# Fitting an antibody to the edge of a BolA protein

The surface covered by this antibody runs across the strands of a bacterial BolA family transcriptional regulator, with a loop at one side and a helix at the other. It mixes hydrophobic side chains with polar and charged ones.

Target sequence: MQASEIQKKLESALSKSEVIVQDLTGTMDHFQVLAISPDFEGKTMIEQHQMIYAALGDAMKEAIHALSIKSYTPEEWKSGN

The binder is an antibody Fv, the paired variable domains of a heavy chain (HC) and a light chain (LC).

Starting design: VH: EVQLLESGGGLVQPGGSLRLSCAASGFTLSNQVMSWVRQAPGKGLEWVSAIFGNRGLTYYADSVKGRFTISRDNSKNTLYLQMNSLRAEDTAVYYCAKLQQPPGYWGQGTLVTVSS VL: DIQMTQSPSSLSASVGDRVTITCRASQSVYNYLNWYQQKPGKAPKLLIYAASNLQSGVPSRFSGSGSGTDFTLTISSLQPEDFATYYCQQQGSLLGATFGQGTKVEIK

The predicted pose of the binder on its target:
């Protein structure tokens, strides 16, 4: 699965998001994700990650062998960066 | 094929300003994480800054925060580093790099010298 | 920030020697650890990615091992063209790619 396909899936599911997907192994099955979205407001880290897993759907089961997630609200990103 | 070509390096006085450019070909900058990495003479590699996301979010090393600005012009497929309030410790070869995926791509580097 | 510590800072070896360079991360980077070779006046060249994968076109005498915090680059039989500085680089952090301080390999 291409990193760009994952990015598009997440951008479609997360409103007003900024999403980065990295395929650091070049194997198209191990990804790192950074996602910044107001949809994460009021949610725990576990809930935010579950939103990402849900947005990826069957790809998590089939094409993605490892996923590392960093999720932020816009305010969290701004204050920590 | 992917190519990155830096330009704009030179000699500048402390407190001065300089803008580096990196012309990219073989891919579109707008959907990539792009970085600047520098190397002081005889020293190791130091990550400086990155730009990412559709709106061009930016991230900086503490050593340059507030003085350097990374940007891009998607119509020219070109990455920039605006360097203000330059100090002697900013003297380095500056590389633009695409490091999200193997094999990673680096420009040839451009030398910035900050000296009186 | 993830700090990367390389060892040794420099070494001298003869052609044909086995050379080992280590890299330690201050926290786990899983297997997201790259090795680069850099010759004077040149940009870094990727040798090993994801701890152990040999980049296309790199001689098989180069190998990488390790995961988590401890990583090793090995040159099984040092050649004259391997005179260079070697860097580890972590990418466990998405945006801030941190490099080790480098290991200079000198041929006796």
């Amino acid at each position: 699965m291409q990193a760009s396909e994952i990015q598009k899936k997440l951008e479609s599911a997360l409103s007003k998001s900024e999403v980065i997907v990295q395929d650091l192994t070049g194997t198209m099955d191990h990804f790192q994700v950074l996602a910044i979205s107001p949809d994460f407001e009021g949610k725990t880290m576990i809930e935010q990650h579950q939103m990402i897993y849900a947005a990826l759907g069957d790809a998590m089961k089939e094409a993605i062998h490892a996923l590392s997630i960093k999720s932020y609200t816009p305010e969290e990103w701004k204050s920590g960066n | 094929e992917v190519q990155l070509l830096e330009s704009g390096g030179g000699l500048v006085q402390p407190g001065g300003s300089l803008r580096l450019s990196c012309a990219a070909s073989g891919f579109t900058l707008s959907n990539q994480v792009m970085s600047w990495v520098r190397q002081a003479p005889g020293k190791g590699l130091e990550w400086v800054s990155a730009i990412f996301g559709n709106r061009g979010l930016t991230y900086y090393a503490d050593s340059v925060k507030g003085r350097f600005t990374i940007s891009r012009d998607n119509s020219k497929n070109t990455l920039y580093l605006q360097m203000n309030s330059l100090r002697a410790e900013d003297t380095a070869v500056y590389y633009c790099a695409k490091l999200q995926q193997p094999p990673g791509y680096w420009g040839q580097g451009t030398l910035v010298t900050v000296s009186s | 920030d993830i700090q990367m510590t390389q060892s040794p800072s420099s070494l001298s070896a003869s052609v044909g020697d086995r050379v080992t360079i280590t890299c330690r991360a201050s926290q786990s980077v899983y297997n997201y650890l790259n090795w680069y070779q850099q010759k004077p006046g040149k940009a870094p060249k990727l040798l090993i990615y994801a701890a152990s994968n040999l980049q296309s076109g790199v001689p098989s005498r180069f190998s990488g091992s390790g995961s988590g915090t401890d990583f090793t680059l090995t040159i099984s039989s040092l050649q004259p063209e391997d005179f260079a500085t070697y860097y580890c680089q972590q990418q466990g952090s998405l945006l801030g790619a941190t490099f080790g301080q480098g290991t200079k390999v000198e041929i006796k």

Numbering is sequential along each chain. Binder residues carry HC or LC, and all others belong to the target. Every structure and outcome here comes from computation, not measurement. Each design builds on the best design so far and is compared with it.

## Design 1

What happens on changing HC leucine 57 to tyrosine, LC glutamine 91 to asparagine and LC glycine 92 to tyrosine? HC Leu57 rests on target Glu18 and LC Gln91 on Leu24, while LC Gly92 makes a backbone hydrogen bond to target Gln32.

Result: Predicted binding is stronger, and all three replacements carry forward. The pose shifts, and HC Tyr57 reaches beyond Glu18 to Ile36, Pro74 and Trp77. LC Tyr92 covers target Leu24 and Gln32, while LC Asn91 only grazes Gln22. The rings probably bury more surface, though no replacement can take sole credit.

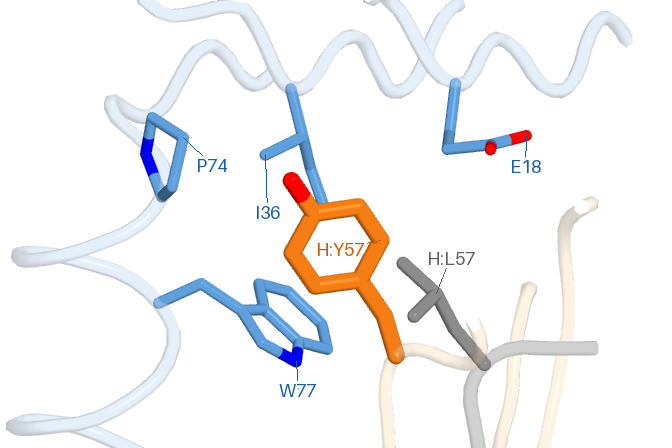
HC leucine 57 (gray) to tyrosine (orange), with target Glu18, Ile36, Pro74 and Trp77 (blue). Dashes in these pictures mark polar contacts in a single prediction; the discussion ignores those that don't recur across predictions.

## Design 2

What does HC tyrosine 57 to lysine do? This ring, in the CDR-H2 binding loop, bridges the target's strands and helix.

Result: The design ranks far lower, with no reliable bound arrangement. A flexible, charged chain is probably a poor substitute for a ring against Ile36, Pro74 and Trp77.

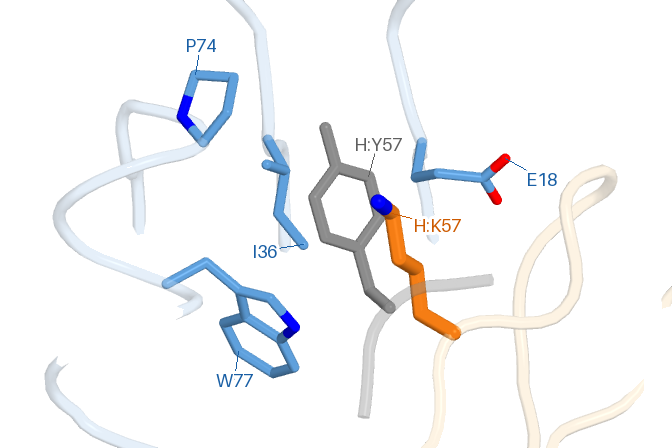
HC tyrosine 57 to lysine, with target Glu18, Ile36, Pro74 and Trp77.

## Design 3

How does HC arginine 55 to phenylalanine fare? The arginine forms a salt bridge with Glu18 and a hydrogen bond to the Lys16 backbone.

Result: Computed binding is about the same, and the replacement is set aside. The ring lies along Lys16, Ser17 and Glu18, and a backbone hydrogen bond to Glu18 persists. Packing may offset the lost polar interactions.

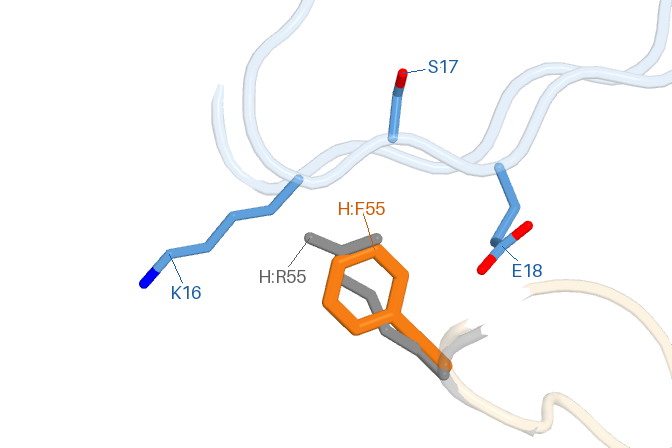
HC arginine 55 to phenylalanine, with target Lys16, Ser17 and Glu18.

## Design 4

What about HC glycine 53 to glutamate, HC threonine 58 to leucine and HC tyrosine 59 to phenylalanine? The glycine brushes Glu18, the threonine has a backbone hydrogen bond to Trp77, and the tyrosine leans on Trp77 and Asn81.

Result: Predicted binding is much weaker, and no convincing complex forms. A negative charge beside Glu18 is one plausible cause, but the three effects cannot be separated.

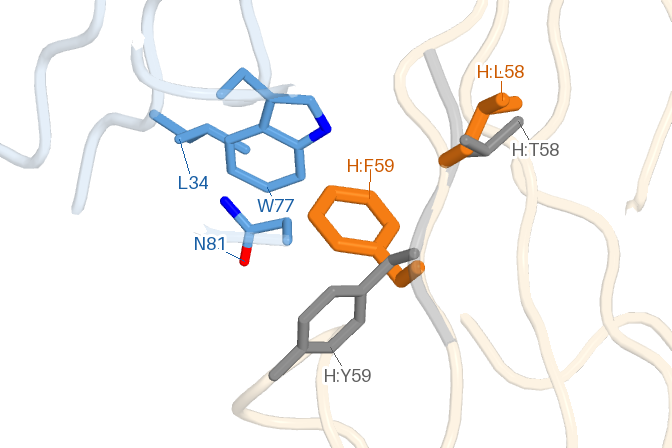
HC tyrosine 59 to phenylalanine and threonine 58 to leucine, overlaid on the earlier pose with target Leu34, Trp77 and Asn81.

## Design 5

What follows from HC tyrosine 57 to isoleucine, LC tyrosine 30 to glycine and LC tyrosine 92 to serine? The HC ring reaches the helix, and both LC rings touch Leu24.

Result: Computed binding goes down. In a shifted pose, HC Ile57 keeps Glu18 and Trp77 but loses Ile36 and Pro74, while the small LC residues make little contact. Reduced packing is the likely cost.

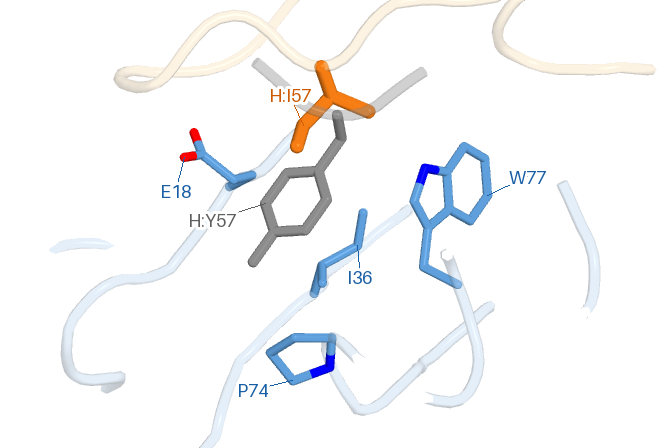
HC tyrosine 57 to isoleucine, with target Glu18, Ile36, Pro74 and Trp77.

## Design 6

Does HC asparagine 54 to serine matter? The asparagine meets Glu18 through a backbone hydrogen bond.

Result: The ranking is essentially unchanged, so design 1 stays in place. Serine keeps that bond and adds another to Glu18, which may be worth little when water competes for the same groups.

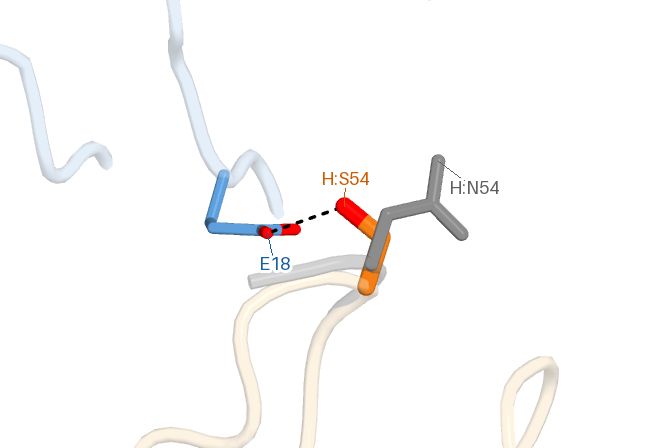
HC asparagine 54 to serine, with target Glu18.

## Design 7

How do HC valine 33 to isoleucine, HC asparagine 54 to lysine and HC arginine 55 to phenylalanine combine? The valine, in CDR-H1, skims Ile20, and the other two engage Glu18.

Result: This ranks higher and becomes the best design so far. HC Ile33 still skims Ile20, and the backbone bonds to Glu18 remain without the salt bridge. Elsewhere, LC Tyr30 reaches Thr25 and LC Asn91 gains a backbone hydrogen bond to Gln22. The phenylalanine alone was neutral, and the local contacts do not explain the gain.

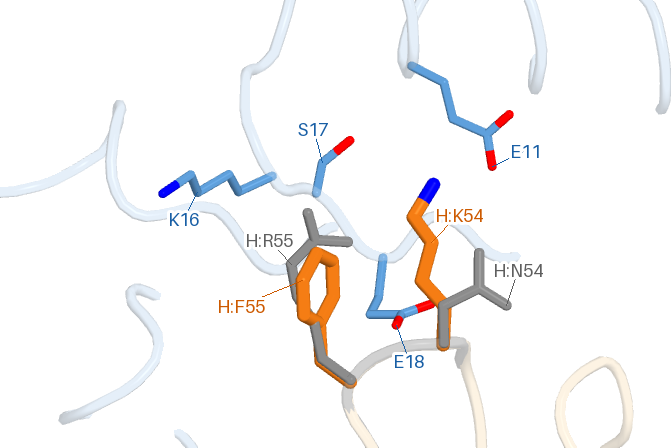
HC arginine 55 to phenylalanine and asparagine 54 to lysine, with target Glu11, Lys16, Ser17 and Glu18.

## Design 8

What comes of HC phenylalanine 55 to methionine, HC tyrosine 57 to glycine and LC leucine 94 to threonine? Both rings touch Glu18, and the leucine, in CDR-L3, sits on target Ile20, Gln22, Gln32 and Leu34.

Result: Computed binding goes down sharply, leaving the antibody's placement uncertain. Removing the bridging ring and shrinking the leucine probably strips hydrophobic contact from both chains.

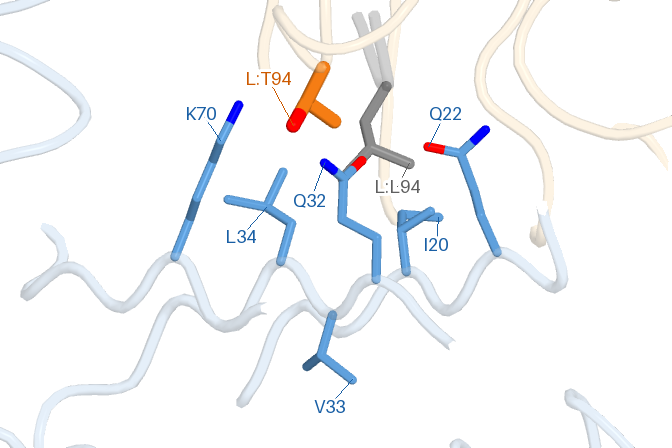
LC leucine 94 to threonine, with target Ile20, Gln22, Gln32 and Leu34.

## Design 9

What is the effect of HC lysine 54 to arginine, HC phenylalanine 55 to arginine and HC proline 102 to glutamate? The first two have backbone bonds to Glu18, while the proline, in CDR-H3, has no lasting target contact.

Result: The design ranks far lower, even though HC Arg55 restores the salt bridge. HC Tyr57 loses Pro74, and LC Tyr30 loses Leu24 and Thr25. HC Glu102 finds no steady partner, so any harm it does may come through loop shape or charge.

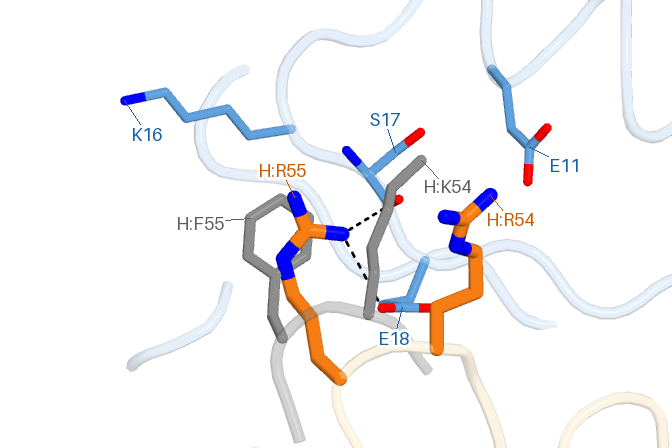
HC phenylalanine 55 and lysine 54 to arginine, with target Glu11, Lys16, Ser17 and Glu18.

## Design 10

Where do HC tyrosine 57 to phenylalanine, LC tyrosine 30 to phenylalanine and LC leucine 94 to glutamine lead? Their contacts include the helix, the Leu24 loop and the strands, respectively.

Result: Predicted binding is far weaker, without a dependable pose. Polar glutamine may suit Ile20 and Leu34 poorly, although either missing tyrosine hydroxyl could also matter.

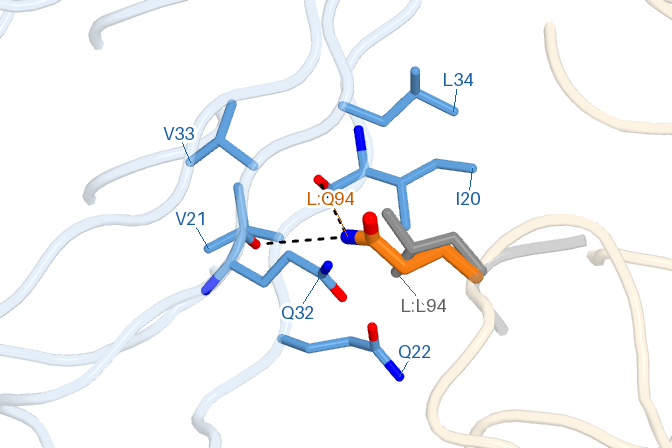
LC leucine 94 to glutamine, with target Ile20, Gln22, Gln32 and Leu34.

## Design 11

What about HC phenylalanine 52 to leucine, HC threonine 58 to alanine and LC tyrosine 92 to tryptophan? The phenylalanine nestles among Ile20, Leu34, Ile36 and Trp77. The threonine bonds to Trp77, and the tyrosine to target Gln22 and Gln32.

Result: The combination ranks lower. HC Leu52 reaches only Glu18 and Ile20, HC Ala58 keeps the backbone bond, and LC Trp92 loses hydrogen bonding to target Gln32. Poorer filling of the hydrophobic patch probably contributes.

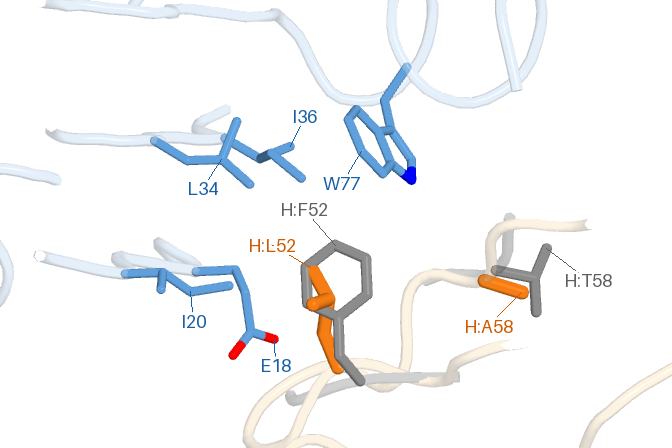
HC phenylalanine 52 to leucine and threonine 58 to alanine, with target Ile20, Leu34, Ile36 and Trp77.

## Design 12

How does LC tyrosine 92 to histidine compare? Besides its hydrogen bonds, the tyrosine lies against target Leu24 and Gln32.

Result: Predicted binding holds about level, and tyrosine is retained. Histidine only brushes target Gln22, Leu24 and Gln32, suggesting that close contact here is not essential.

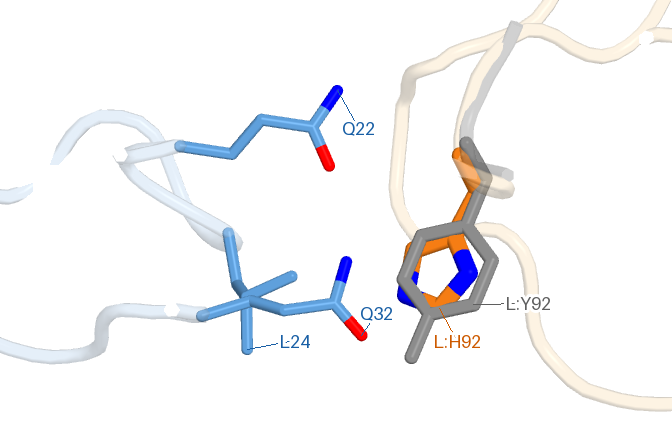
LC tyrosine 92 to histidine, with target Gln22, Leu24 and Gln32.

## Design 13

What happens with HC phenylalanine 55 to tyrosine, HC tyrosine 57 to isoleucine and LC asparagine 31 to serine? The first rests on Lys16 and Glu18, the second spans strands and helix, and the third grazes Leu24.

Result: Computed binding goes down. HC Tyr55 keeps the same partners, but HC Ile57 misses Pro74, HC Phe52 loses Ile36, and LC Ser31 has no stable contact. As in design 5, isoleucine may lack the ring's reach.

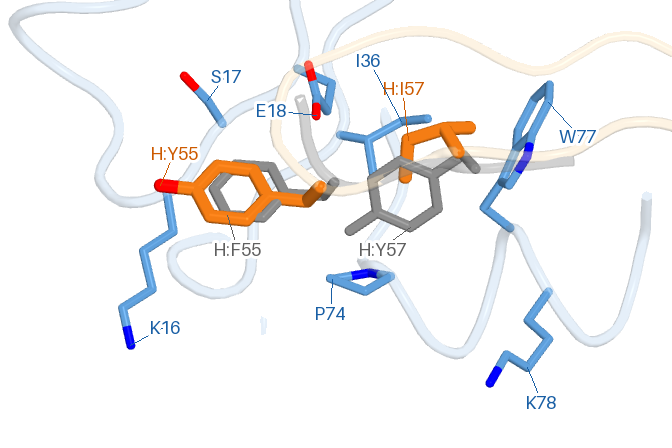
HC tyrosine 57 to isoleucine and phenylalanine 55 to tyrosine, with target Lys16, Glu18, Ile36, Pro74 and Trp77.

## Design 14

How do HC isoleucine 33 to leucine, HC tyrosine 57 to glutamate and LC leucine 94 to isoleucine fare? HC Ile33 lightly touches Ile20, HC Tyr57 lies between Glu18 and the helix, and LC Leu94 covers the strands.

Result: The design ranks much lower, and its binding geometry is unresolved. Trading a ring for an acid beside Glu18 is the leading suspect, though altered branching at the other sites may contribute.

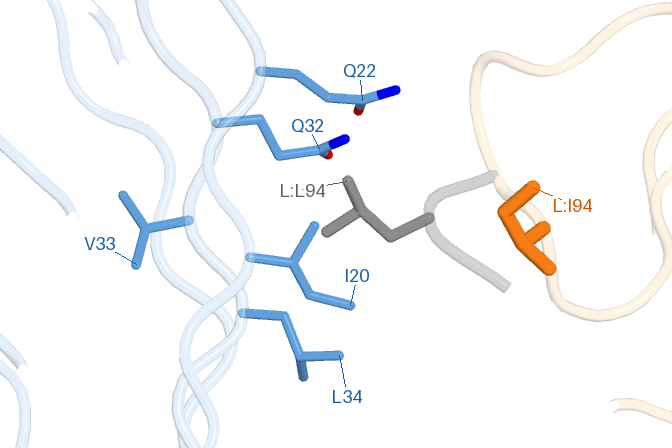
LC leucine 94 to isoleucine, overlaid on the earlier pose with target Ile20, Gln22, Gln32 and Leu34.

## Design 15

What do HC glycine 53 to histidine, LC tyrosine 30 to phenylalanine and LC leucine 95 to phenylalanine bring? The glycine grazes Glu18, the tyrosine touches Leu24 and Thr25, and the leucine meets Leu34 and Trp77.

Result: Predicted binding is weaker. HC His53 adds hydrogen bonding to Glu18, LC Phe30 loses Thr25, and LC Phe95 trades Leu34 for Lys70 and Tyr72. The new contacts may not repay the lost packing or glycine's backbone freedom.

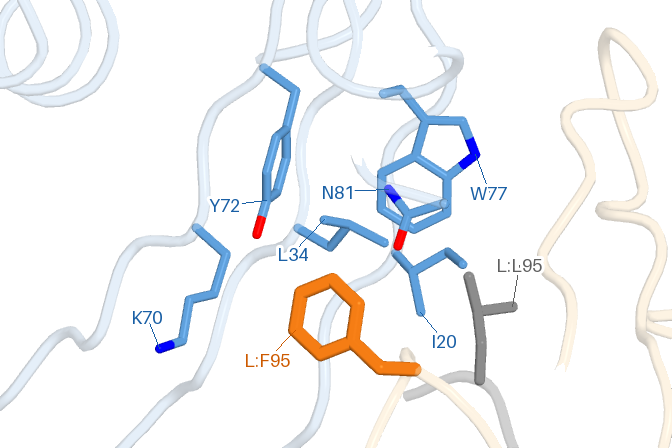
LC leucine 95 to phenylalanine, with target Leu34, Lys70, Tyr72 and Trp77.

## Design 16

What does HC phenylalanine 55 to proline do? The phenylalanine lies on Lys16 and Glu18, with a backbone hydrogen bond to the latter.

Result: Computed binding goes down steeply, and no trustworthy pose emerges. Proline lacks an amide hydrogen and restricts the backbone, so it probably disrupts the bond that arginine, phenylalanine and tyrosine all preserve.

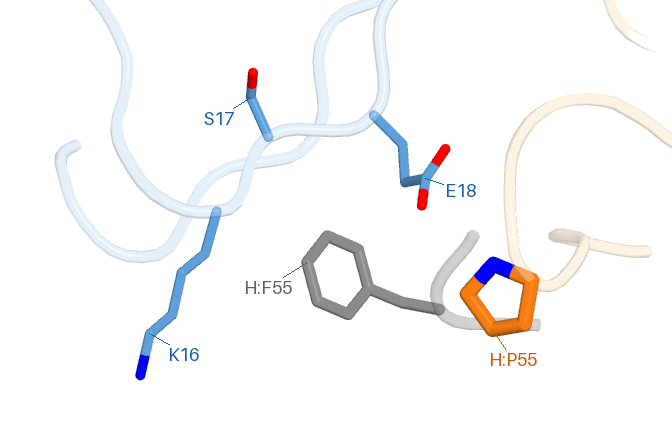
HC phenylalanine 55 to proline, with target Lys16, Ser17 and Glu18.

## Design 17

What is the effect of HC phenylalanine 52 to tyrosine? This adds a hydroxyl to the ring among Ile20, Leu34, Ile36 and Trp77.

Result: Predicted binding is much weaker. Like leucine earlier, tyrosine contacts only Glu18 and Ile20. The patch seems to lack either room or a polar partner for the hydroxyl.

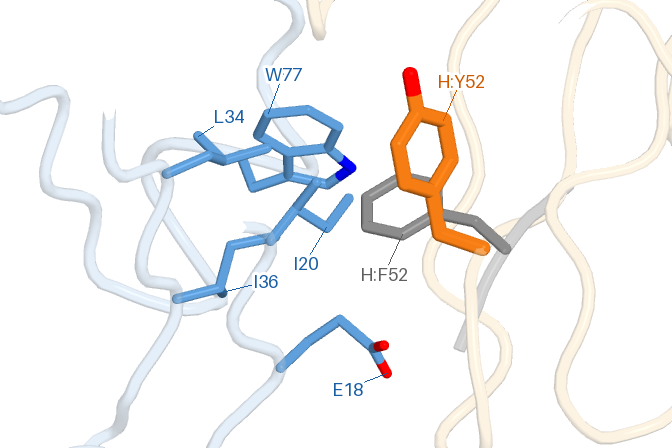
HC phenylalanine 52 to tyrosine, with target Glu18, Ile20, Leu34, Ile36 and Trp77.

## Design 18

How does LC tyrosine 32 to glutamine fare? This CDR-L1 ring lies along Gln22, Asp23 and Leu24 and hydrogen-bonds to the Asp23 backbone.

Result: The design ranks far higher, and the replacement is kept. LC Gln32 preserves the Asp23 bond and adds one to Gln22. HC Gln101 now bonds to the Val21 backbone, and LC Asn31 pairs backbone to backbone with Leu24. LC Tyr30 trades Thr25 for target His30, while LC Tyr92 loses a hydrogen bond to target Gln32. The slimmer side chain probably lets the antibody settle against the target's backbone.

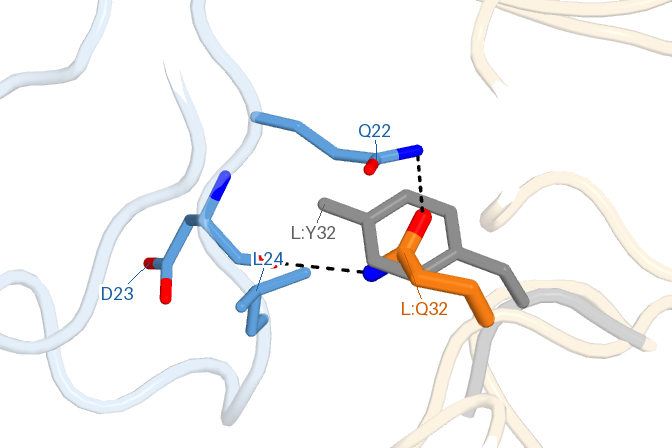
LC tyrosine 32 to glutamine, with target Gln22, Asp23 and Leu24.

## What this target wants from a binder

Design 18 is the overall best and ranks far above the start. It combines the replacements from designs 1, 7 and 18.

Final design: VH: EVQLLESGGGLVQPGGSLRLSCAASGFTLSNQIMSWVRQAPGKGLEWVSAIFGKFGYTYYADSVKGRFTISRDNSKNTLYLQMNSLRAEDTAVYYCAKLQQPPGYWGQGTLVTVSS VL: DIQMTQSPSSLSASVGDRVTITCRASQSVYNQLNWYQQKPGKAPKLLIYAASNLQSGVPSRFSGSGSGTDFTLTISSLQPEDFATYYCQQNYSLLGATFGQGTKVEIK

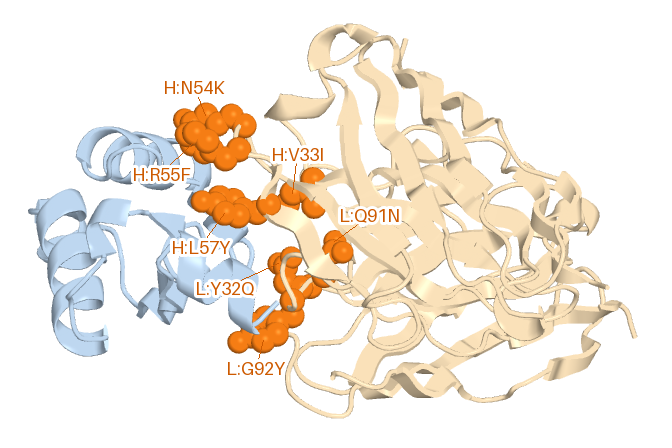
The final complex, with the target pale blue, the binder pale orange and side chains that differ from the start as orange spheres.

The predictions favor aromatic rings on the hydrophobic patch between strands and helix: phenylalanine at HC 52 and tyrosine at HC 57. Beside target Gln22 and Asp23, they favor a slender hydrogen-bonding side chain, glutamine, at LC 32. Single replacements support all three preferences.

Leucines at LC 94 and LC 95 also cover hydrophobic surface, although they are only ever changed alongside other residues. There is more freedom at HC 54, at HC 55, where the backbone bond seems to matter more than the salt bridge, and at LC 92, which accepts tyrosine or histidine.

The predictions disfavor tyrosine at HC 52, proline at HC 55 and lysine at HC 57. With less certainty, they also argue against small or acidic residues at HC 57 and against replacing HC Gly53 or HC Pro102.